Interviewer: What is the target?

Designer: The UPF0102 protein DealDRAFT_1984 from Bacillota, or possibly one domain of it.

Interviewer: Here is its sequence: MKTLGQKGEELAVDHLRRAGYLILARNWRCERGEIDIVAKAGNILVFVEVKTRRSSRLGTPQEAVDFRKQEKLRHLAYRFINATGITAAEYRFDVAAVNAKNNTVTIIKNAF

And the starting binder, a nanobody: EVQLVESGGGLVQPGGSLRLSCAASGVTSSNNLMGWFRQAPGKGREFVATHLIYGGEDRTNYADSVKGRFTISRDNAGNSVYLQMNSLRAEDTAVYYCLFFRLVSSTTEPSGQYWGQGTQVTVSS

Backbone model:
Amino acid sequence: MKTLGQKGEELAVDHLRRAGYLILARNWRCERGEIDIVAKAGNILVFVEVKTRRSSRLGTPQEAVDFRKQEKLRHLAYRFINATGITAAEYRFDVAAVNAKNNTVTIIKNAF
Amino acid sequence: EVQLVESGGGLVQPGGSLRLSCAASGVTSSNNLMGWFRQAPGKGREFVATHLIYGGEDRTNYADSVKGRFTISRDNAGNSVYLQMNSLRAEDTAVYYCLFFRLVSSTTEPSGQYWGQGTQVTVSS
């Protein structure tokens, strides 16, 4: 019943929780788009883009987030903070690279 | 360097009004979020209101406890944010802090949040 994206997101969430992160939101949406995961690591508010693959042929799903997507995610982060009032001393944009075939998760911190 | 100066706090009777001001200097980006948080003695810092400007749009948000009583606004020409506080209650007593928040993609411009020194609001008979 779960899509590839839903499985990848669940794996990413589980990984973050085991690492001690507090999950604040999943699939947080506004009219401008969606943030896959918002989490807090101590005083760091982390916005996570999940990239999931069944096949890891040409290397990693960690490929760079292009400039257009980077700017979209910054806008969404502003929208999240404005809508919720949640802040932190530091902010970070991460990529969760998920291989759904073998259930591995790699967190690429400060991806952009 | 972003610097924030709050003003407008004071002592006021229940049901009264105050207007807080926060002047931001060192602001170079048009995309930012400004707002107000408050901290009562012995408690954590609490969200009050925010005003986002991004891409020519603006948006506000308020904590449930202040909706209908408080209004956040901006001086678009002067990088100032205001909080009009009406129908004040004893529970509104706190130090009010101005927030300025900016995210940037450049390694030459720091992302972060900036806080003012705070201004005391006291609502007492």
């Amino acid at each position: 019943m779960k899509t590839l994206g839903q499985k990848g997101e669940e794996l990413a969430v589980d990984h973050l929780r085991r690492a001690g992160y507090l999950i604040l939101a999943r699939n947080w949406r506004c009219e401008r788009g969606e943030i896959d995961i918002v989490a807090k690591a101590g005083n760091i508010l982390v916005f996570v883009e999940v990239k999931t693959r069944r096949s890891s042929r040409l290397g990693t799903p960690q490929e760079a987030v292009d400039f257009r997507k980077q700017e979209k995610l910054r806008h969404l982060a502003y929208r999240f903070i404005n809508a919720t009032g949640i802040t932190a001393a530091e902010y970070r944009f991460d990529v969760a690279a998920v291989n759904a075939k073998n259930n591995t998760v790699t967190i690429i911190k400060n991806a952009f | 360097e972003v610097q924030l100066v709050e003003s407008g706090g004071g002592l006021v009777q229940p049901g009264g009004s105050l207007r807080l001001s926060c002047a931001a200097s060192g602001v170079t980006s048009s995309n930012n979020l400004m707002g107000w948080f408050r901290q009562a003695p012995g408690k954590g810092r609490e969200f009050v209101a925010t005003h986002l400007i991004y891409g020519g749009e603006d948006r506000t948000n308020y904590a449930d406890s202040v909706k209908g009583r408080f209004t956040i606004s901006r001086d678009n020409a002067g990088n100032s944010v205001y909080l009009q506080m009406n129908s004040l209650r004893a529970e509104d007593t706190a130090v009010y802090y101005c927030l300025f928040f900016r995210l940037v993609s450049s390694t030459t411009e720091p992302s972060g949040q900036y806080w003012g020194q705070g201004t005391q609001v006291t609502v007492s008979s």

Where is the site?

Designer: Mainly a helical stretch of the target from Glu71 to Thr84, the following loop, and strand residues Tyr91 and Phe93. Numbering is sequential along each chain, not by an antibody scheme. Structures and mutation effects alike are computed, not measured.

Interviewer: Each trial mutates the binder that ranks best so far, the incumbent. How do Asn31Tyr, Leu33Val and Arg102Tyr change binding?

Designer: They sharply erode predicted binding, leaving no reliable pose. In CDR1, Asn31 has a backbone hydrogen bond with the target's Tyr78, and Leu33 rests against target Ile81 and Asn82. Shorter valine may not reach.

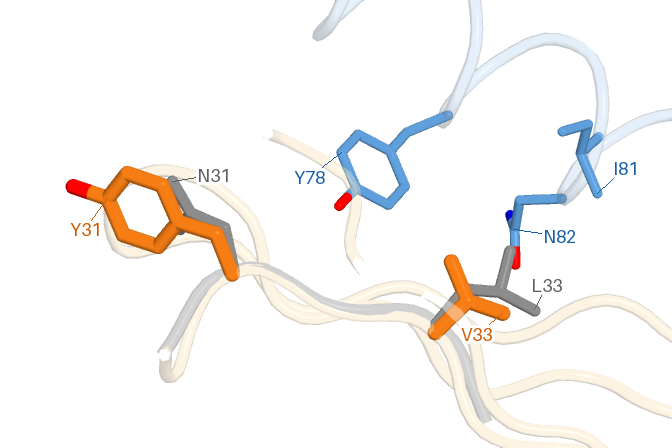
Leu33Val and Asn31Tyr near Tyr78, Ile81 and Asn82, with old side chains gray, new ones orange and target residues blue. Each close-up shows one of several predicted models, with close polar atoms joined by dashes; the description keeps to bonds found in a majority of the models.

Interviewer: Good or bad: Val104Pro, Ser111Gln and Gly112Lys in CDR3?

Designer: Good, by prediction, and this becomes the incumbent. Pro104 gains a backbone hydrogen bond to the target's Arg74, and Gln111 newly bonds to the backbone of target Ala89 and Tyr91. Lys112 makes no lasting contact. Proline may also stiffen the loop.

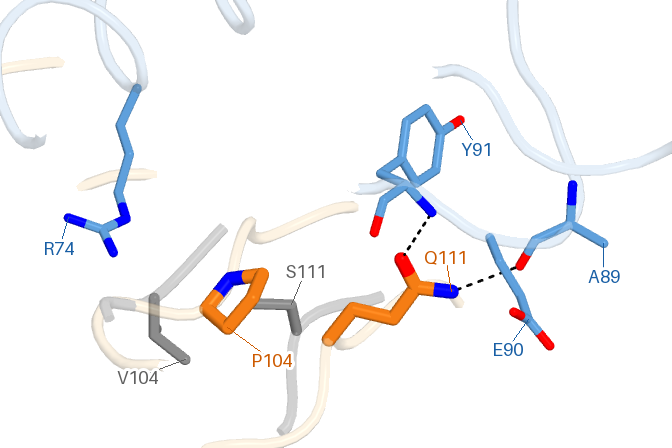
Ser111Gln and Val104Pro with target Arg74, Ala89, Glu90 and Tyr91.

Interviewer: Which way does affinity move with Glu57Ile, Ser105Pro and Glu109Ser?

Designer: Upward in the model, so these carry forward too. Yet CDR2 position 57 loses its salt bridge to the target's Arg32, positions 104 and 105 lose their bonds to target Arg74, and 109 stays out of contact. The contacts don't explain the gain.

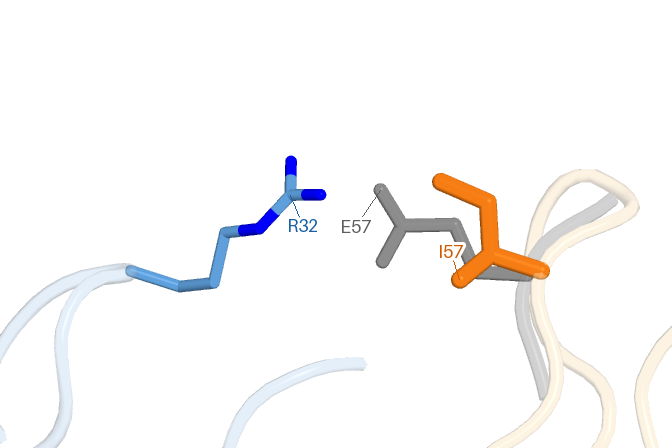
Glu57Ile beside target Arg32.

Interviewer: Assume Ile53Asn, Thr108Gly and Pro110Ser. Is binding predicted to drop?

Designer: Yes, steeply, with no trustworthy pose. None of the original residues steadily touches the target, so the effect may be indirect, through loop shape.

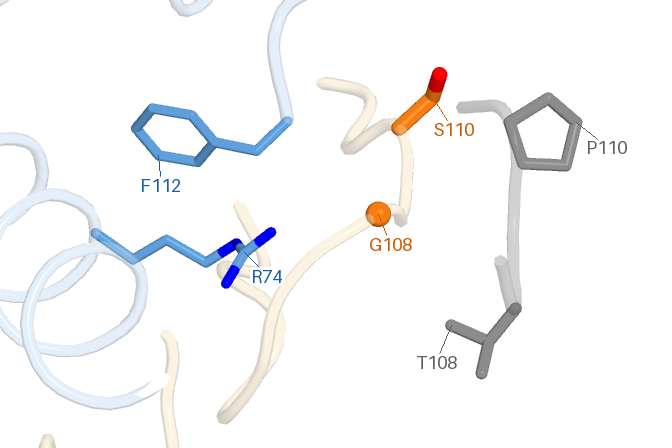
Pro110Ser and Thr108Gly with target Arg74 and Phe112.

Interviewer: True or false: with Leu52Tyr, Tyr54Phe and Leu103Ser, it binds less well than the incumbent.

Designer: True, far less well in the prediction. Tyr52 adds a hydrogen bond to the target's His75, and Phe54 keeps its packing. Ser103 bonds to target Arg74 but gives up leucine's packing against Arg74, Tyr78 and Phe93. The polar gains may not repay that lost nonpolar contact.

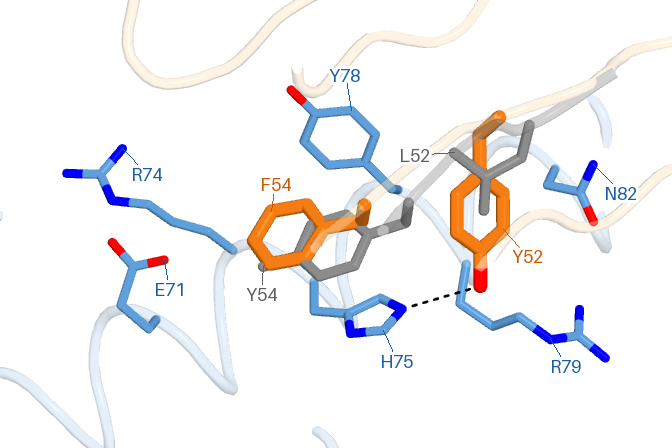
Leu52Tyr and Tyr54Phe with target His75, Tyr78, Arg79 and Asn82.

Interviewer: What do Leu33Asn, Pro105Arg and Gln113Asn do to binding?

Designer: They greatly weaken it in the model, although Arg105 forms a salt bridge with the target's Glu71 and Asn113 keeps glutamine's bonds to target Ala88 and Tyr91. Polar Asn33 only grazes target Ile81 and Asn82, a plausible cost.

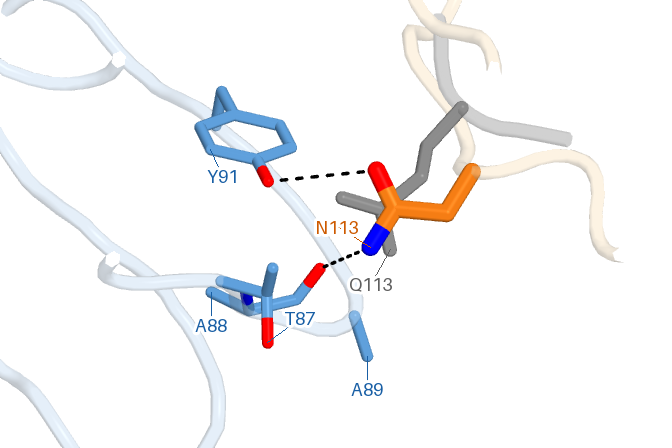
Gln113Asn with target Ala88, Ala89 and Tyr91.

Interviewer: Are Leu52Ile, Phe101Met and Leu103Arg good or bad?

Designer: Predicted to be very bad, with no dependable pose. All the original side chains lie against the target's Tyr78. Methionine removes a ring there, and arginine could bring positive charge near target Arg74.

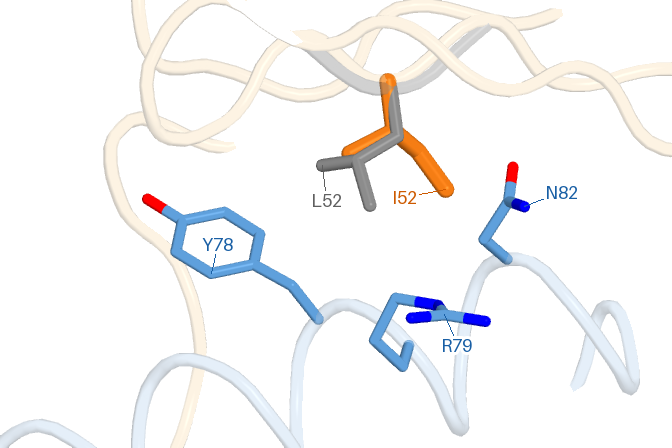
Leu52Ile with target Tyr78, Arg79 and Asn82.

Interviewer: Where does affinity go with Leu33Val, Phe101Asn and Leu103Ile?

Designer: Far downward, by prediction, and no pose is convincing. Phe101 sits among the target's Tyr78, Ile81 and Tyr91, a hydrophobic patch that small, polar asparagine would probably cover poorly.

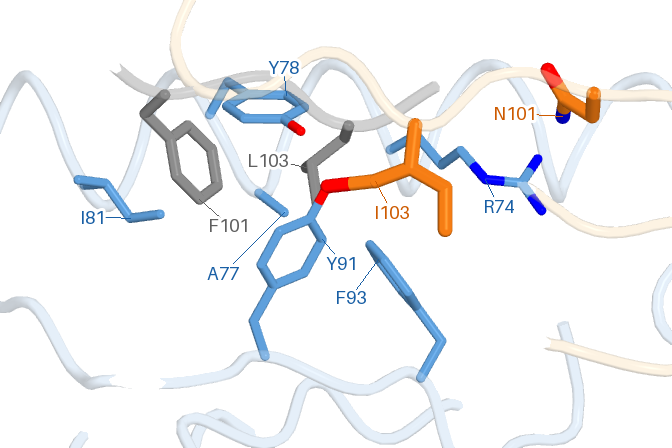
Leu103Ile and Phe101Asn with target Tyr78, Ile81, Tyr91 and Phe93.

Interviewer: Suppose Asp58Gly, Pro105Ser and Gln111Ser. Does predicted binding fall?

Designer: Yes, it falls. Position 58 stays out of contact, and 105 still skims the target's Arg74. Ser111 bonds to the backbone of target Tyr91, whereas Gln111 has no steady contact in this incumbent. The contacts leave the decline unexplained.

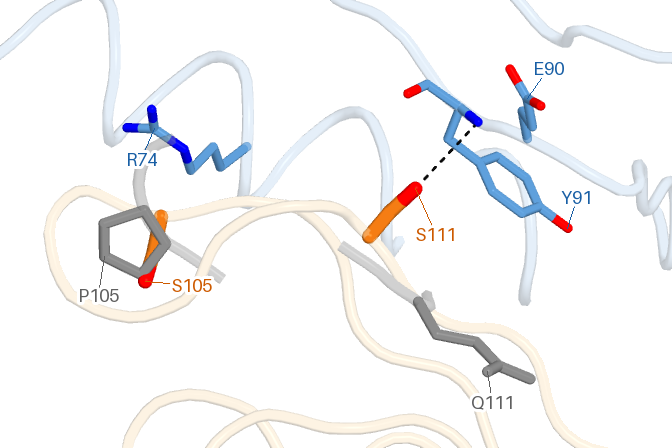
Gln111Ser and Pro105Ser with target Arg74, Glu90 and Tyr91.

Interviewer: True or false: Leu52Phe, Tyr54Lys and Ser106Ala leave it weaker than the incumbent.

Designer: True, predicted to be much weaker, without a credible pose. Leu52 fits against the target's Tyr78, Arg79 and Asn82, where phenylalanine may be too bulky. Lysine also removes the ring lying on target His75 and Tyr78.

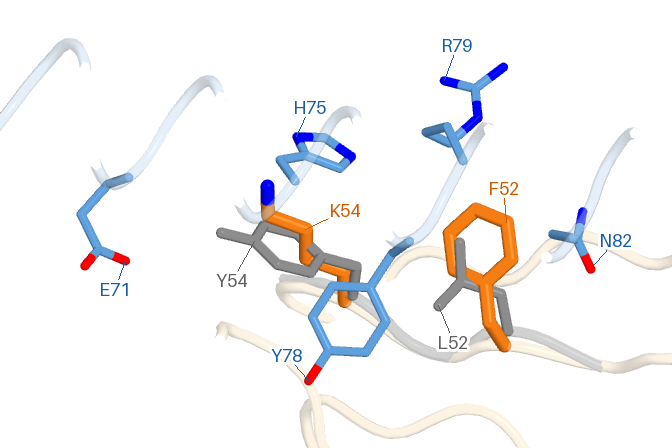
Leu52Phe and Tyr54Lys with target His75, Tyr78, Arg79 and Asn82.

Interviewer: How is binding affected by Tyr54Arg, Ile57Ser and Leu103Trp?

Designer: Predicted binding suffers badly, and the pose is uncertain. Ile57 only brushes the target, so the other positions are likelier causes. Arginine adds charge beside an arginine-rich helix, and tryptophan may overfill leucine's place.

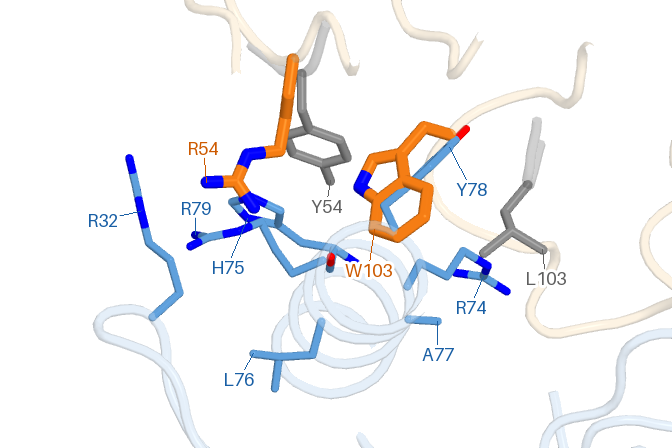
Leu103Trp and Tyr54Arg with target Arg74, His75, Tyr78 and Arg79.

Interviewer: Good or bad: Asn32Met, Phe101Trp and Pro104Val?

Designer: Very bad, the model says. Trp101 gains a hydrogen bond to the target's Tyr91 but stops packing against target Tyr78, while the binder's Leu103 leaves target Phe93. Positions 32 and 104 remain peripheral. The larger ring may disturb the fit.

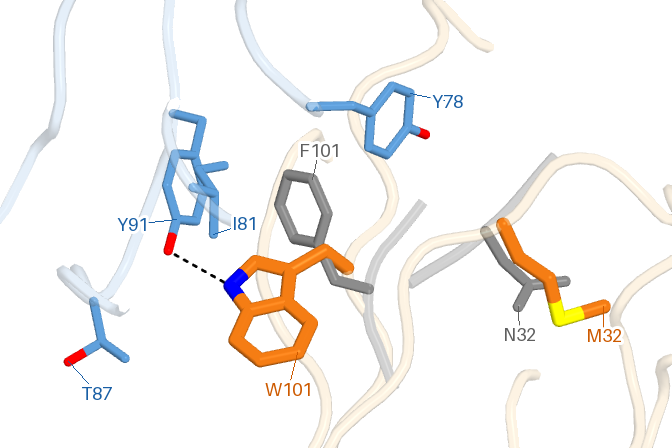
Phe101Trp and Asn32Met with target Tyr78, Ile81 and Tyr91.

Interviewer: Which direction does affinity take with Asn31Asp, Tyr54Thr and Pro105Asp?

Designer: Steeply downward in the prediction. Asp31 keeps its contacts, and Asp105 hardly reaches the target. Thr54 hydrogen-bonds to target His75 but loses Tyr78, which may matter more.

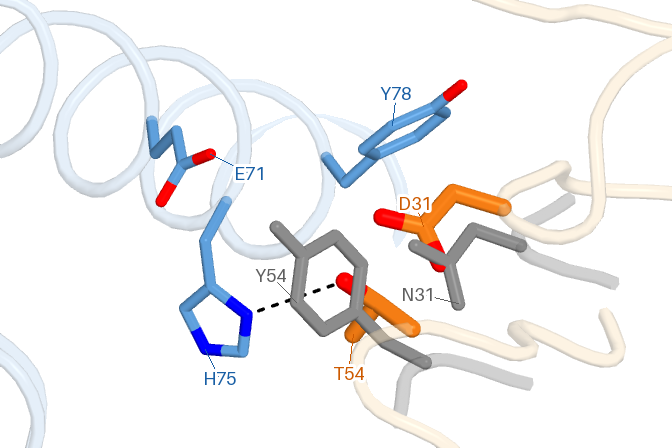
Tyr54Thr and Asn31Asp with target Glu71, His75 and Tyr78.

Interviewer: Assume Phe101Asn, Arg102Leu and Leu103Ile. Is a drop predicted?

Designer: Yes, a large one, with no reliable pose. Arg102 only grazes the target's Tyr78. The other mutations also appear together in an earlier losing trial, which casts suspicion on that pair without separating them.

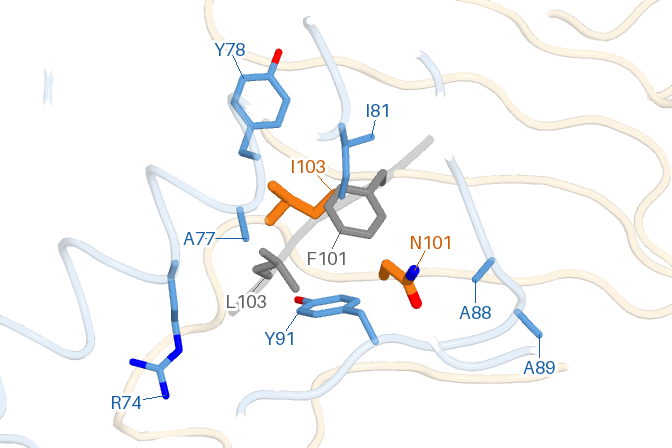
Leu103Ile and Phe101Asn with target Arg74, Tyr78, Ile81 and Tyr91.

Interviewer: True or false: Tyr54Trp, Arg59Gln and Phe101Gln make it bind less well.

Designer: True, far less well by prediction, and the pose is unresolved. Glutamine at 59 would ease repulsion from the target's Arg32 and Arg79 but forfeit a salt bridge to target Glu31. Both aromatic contacts with target Tyr78 change too, so the blame can't be assigned.

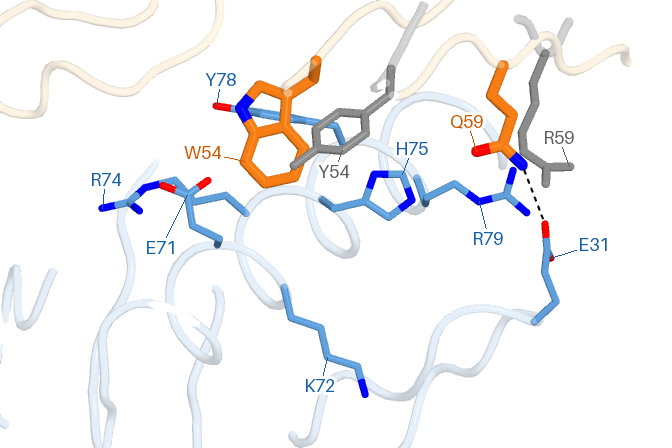
Tyr54Trp and Arg59Gln with target Glu31, His75, Tyr78 and Arg79.

Interviewer: What happens to binding with Tyr54Met, Arg102Ala and Pro104Ile?

Designer: It erodes heavily in the model, although Met54 retains tyrosine's packing partners and the others stay marginal. Elsewhere, the binder's Leu33, Phe37 and Thr50 lose contacts with target Ile81, Gly85 and Asn82, respectively, suggesting a shifted fit.

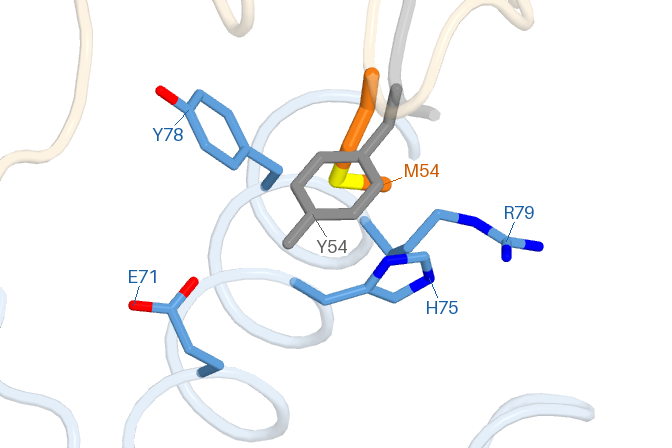
Tyr54Met with target His75, Tyr78 and Arg79.

Interviewer: Are Asn31Val, Leu33Lys and Phe101Tyr good or bad?

Designer: Very bad by prediction, with no trustworthy pose. Lysine would put a charge, and tyrosine a hydroxyl, near the target's nonpolar Ile81. Burying either could be costly.

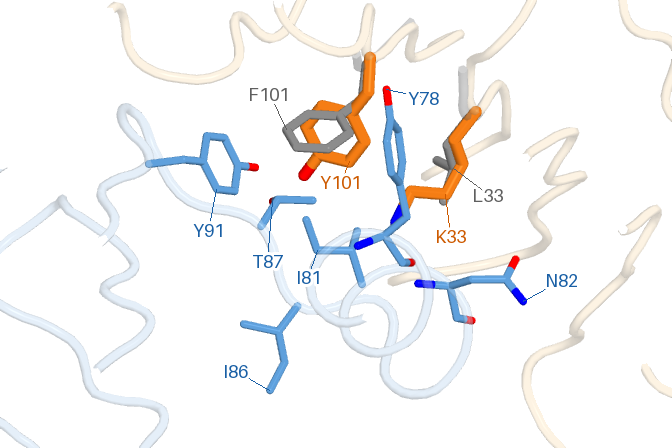
Phe101Tyr and Leu33Lys with target Tyr78, Ile81, Asn82 and Tyr91.

Interviewer: Which way does affinity move with Asp58Gly, Thr108Gly and Pro110Ser?

Designer: Upward in the model, giving a new incumbent. None of these positions steadily touches the target before or after, so contacts offer no explanation. The same CDR3 pair fares badly alongside Ile53Asn, which suggests that mutation is the liability there.

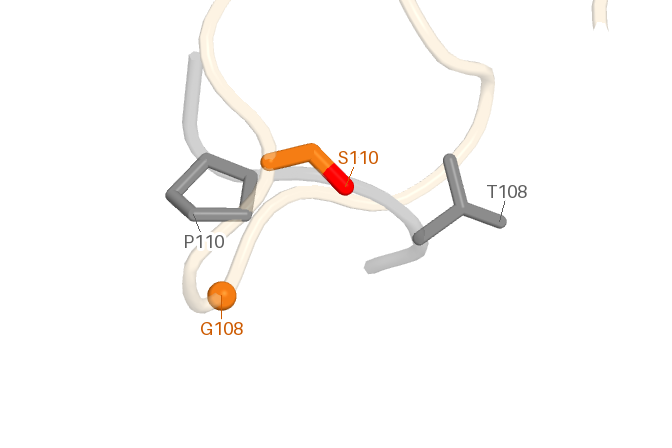
Thr108Gly and Pro110Ser, with no target residue close enough to draw.

Interviewer: Which design is best overall?

Designer: That one, predicted to bind far better than the start, with a confident interface. It carries Glu57Ile, Asp58Gly, Val104Pro, Ser105Pro, Thr108Gly, Glu109Ser, Pro110Ser, Ser111Gln and Gly112Lys, and its Lys112 now rests against the target's Tyr91.

Its sequence is: EVQLVESGGGLVQPGGSLRLSCAASGVTSSNNLMGWFRQAPGKGREFVATHLIYGGIGRTNYADSVKGRFTISRDNAGNSVYLQMNSLRAEDTAVYYCLFFRLPPSTGSSQKQYWGQGTQVTVSS

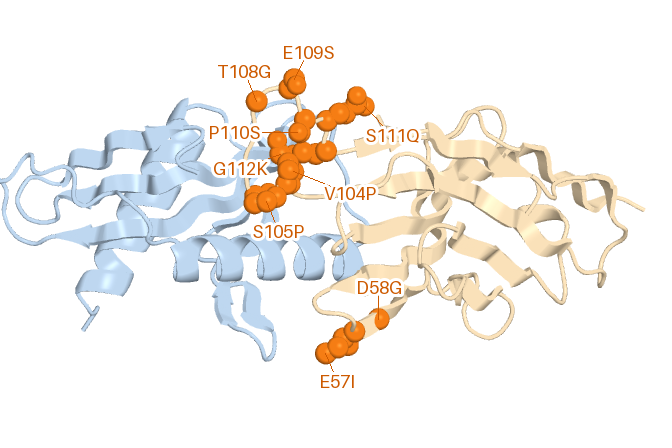
The final complex, with the target pale blue, the binder pale orange and side chains that differ from the start as orange spheres.

Interviewer: What does this target want from a binder?

Designer: The predictions favor hydrophobic cover around the target's Tyr78, Ile81, Tyr91 and Phe93. On the binder, that means leucines at 33, 52 and 103, tyrosine at 54 and phenylalanine at 101, with framework Phe37 and Phe47 against target Gly85.

Polar residues hold the rim. The binder's Thr50 and Asn61 hydrogen-bond to target Asn82, Gln113 bonds to target Ala88 and Tyr91, and Arg59 pairs with target Glu31.

The predicted gains come from peripheral CDR2 and CDR3 positions. The predictions argue against resizing the core side chains or trading their packing for hydrogen bonds or charges, though mutations always come in groups here, so no single one is isolated.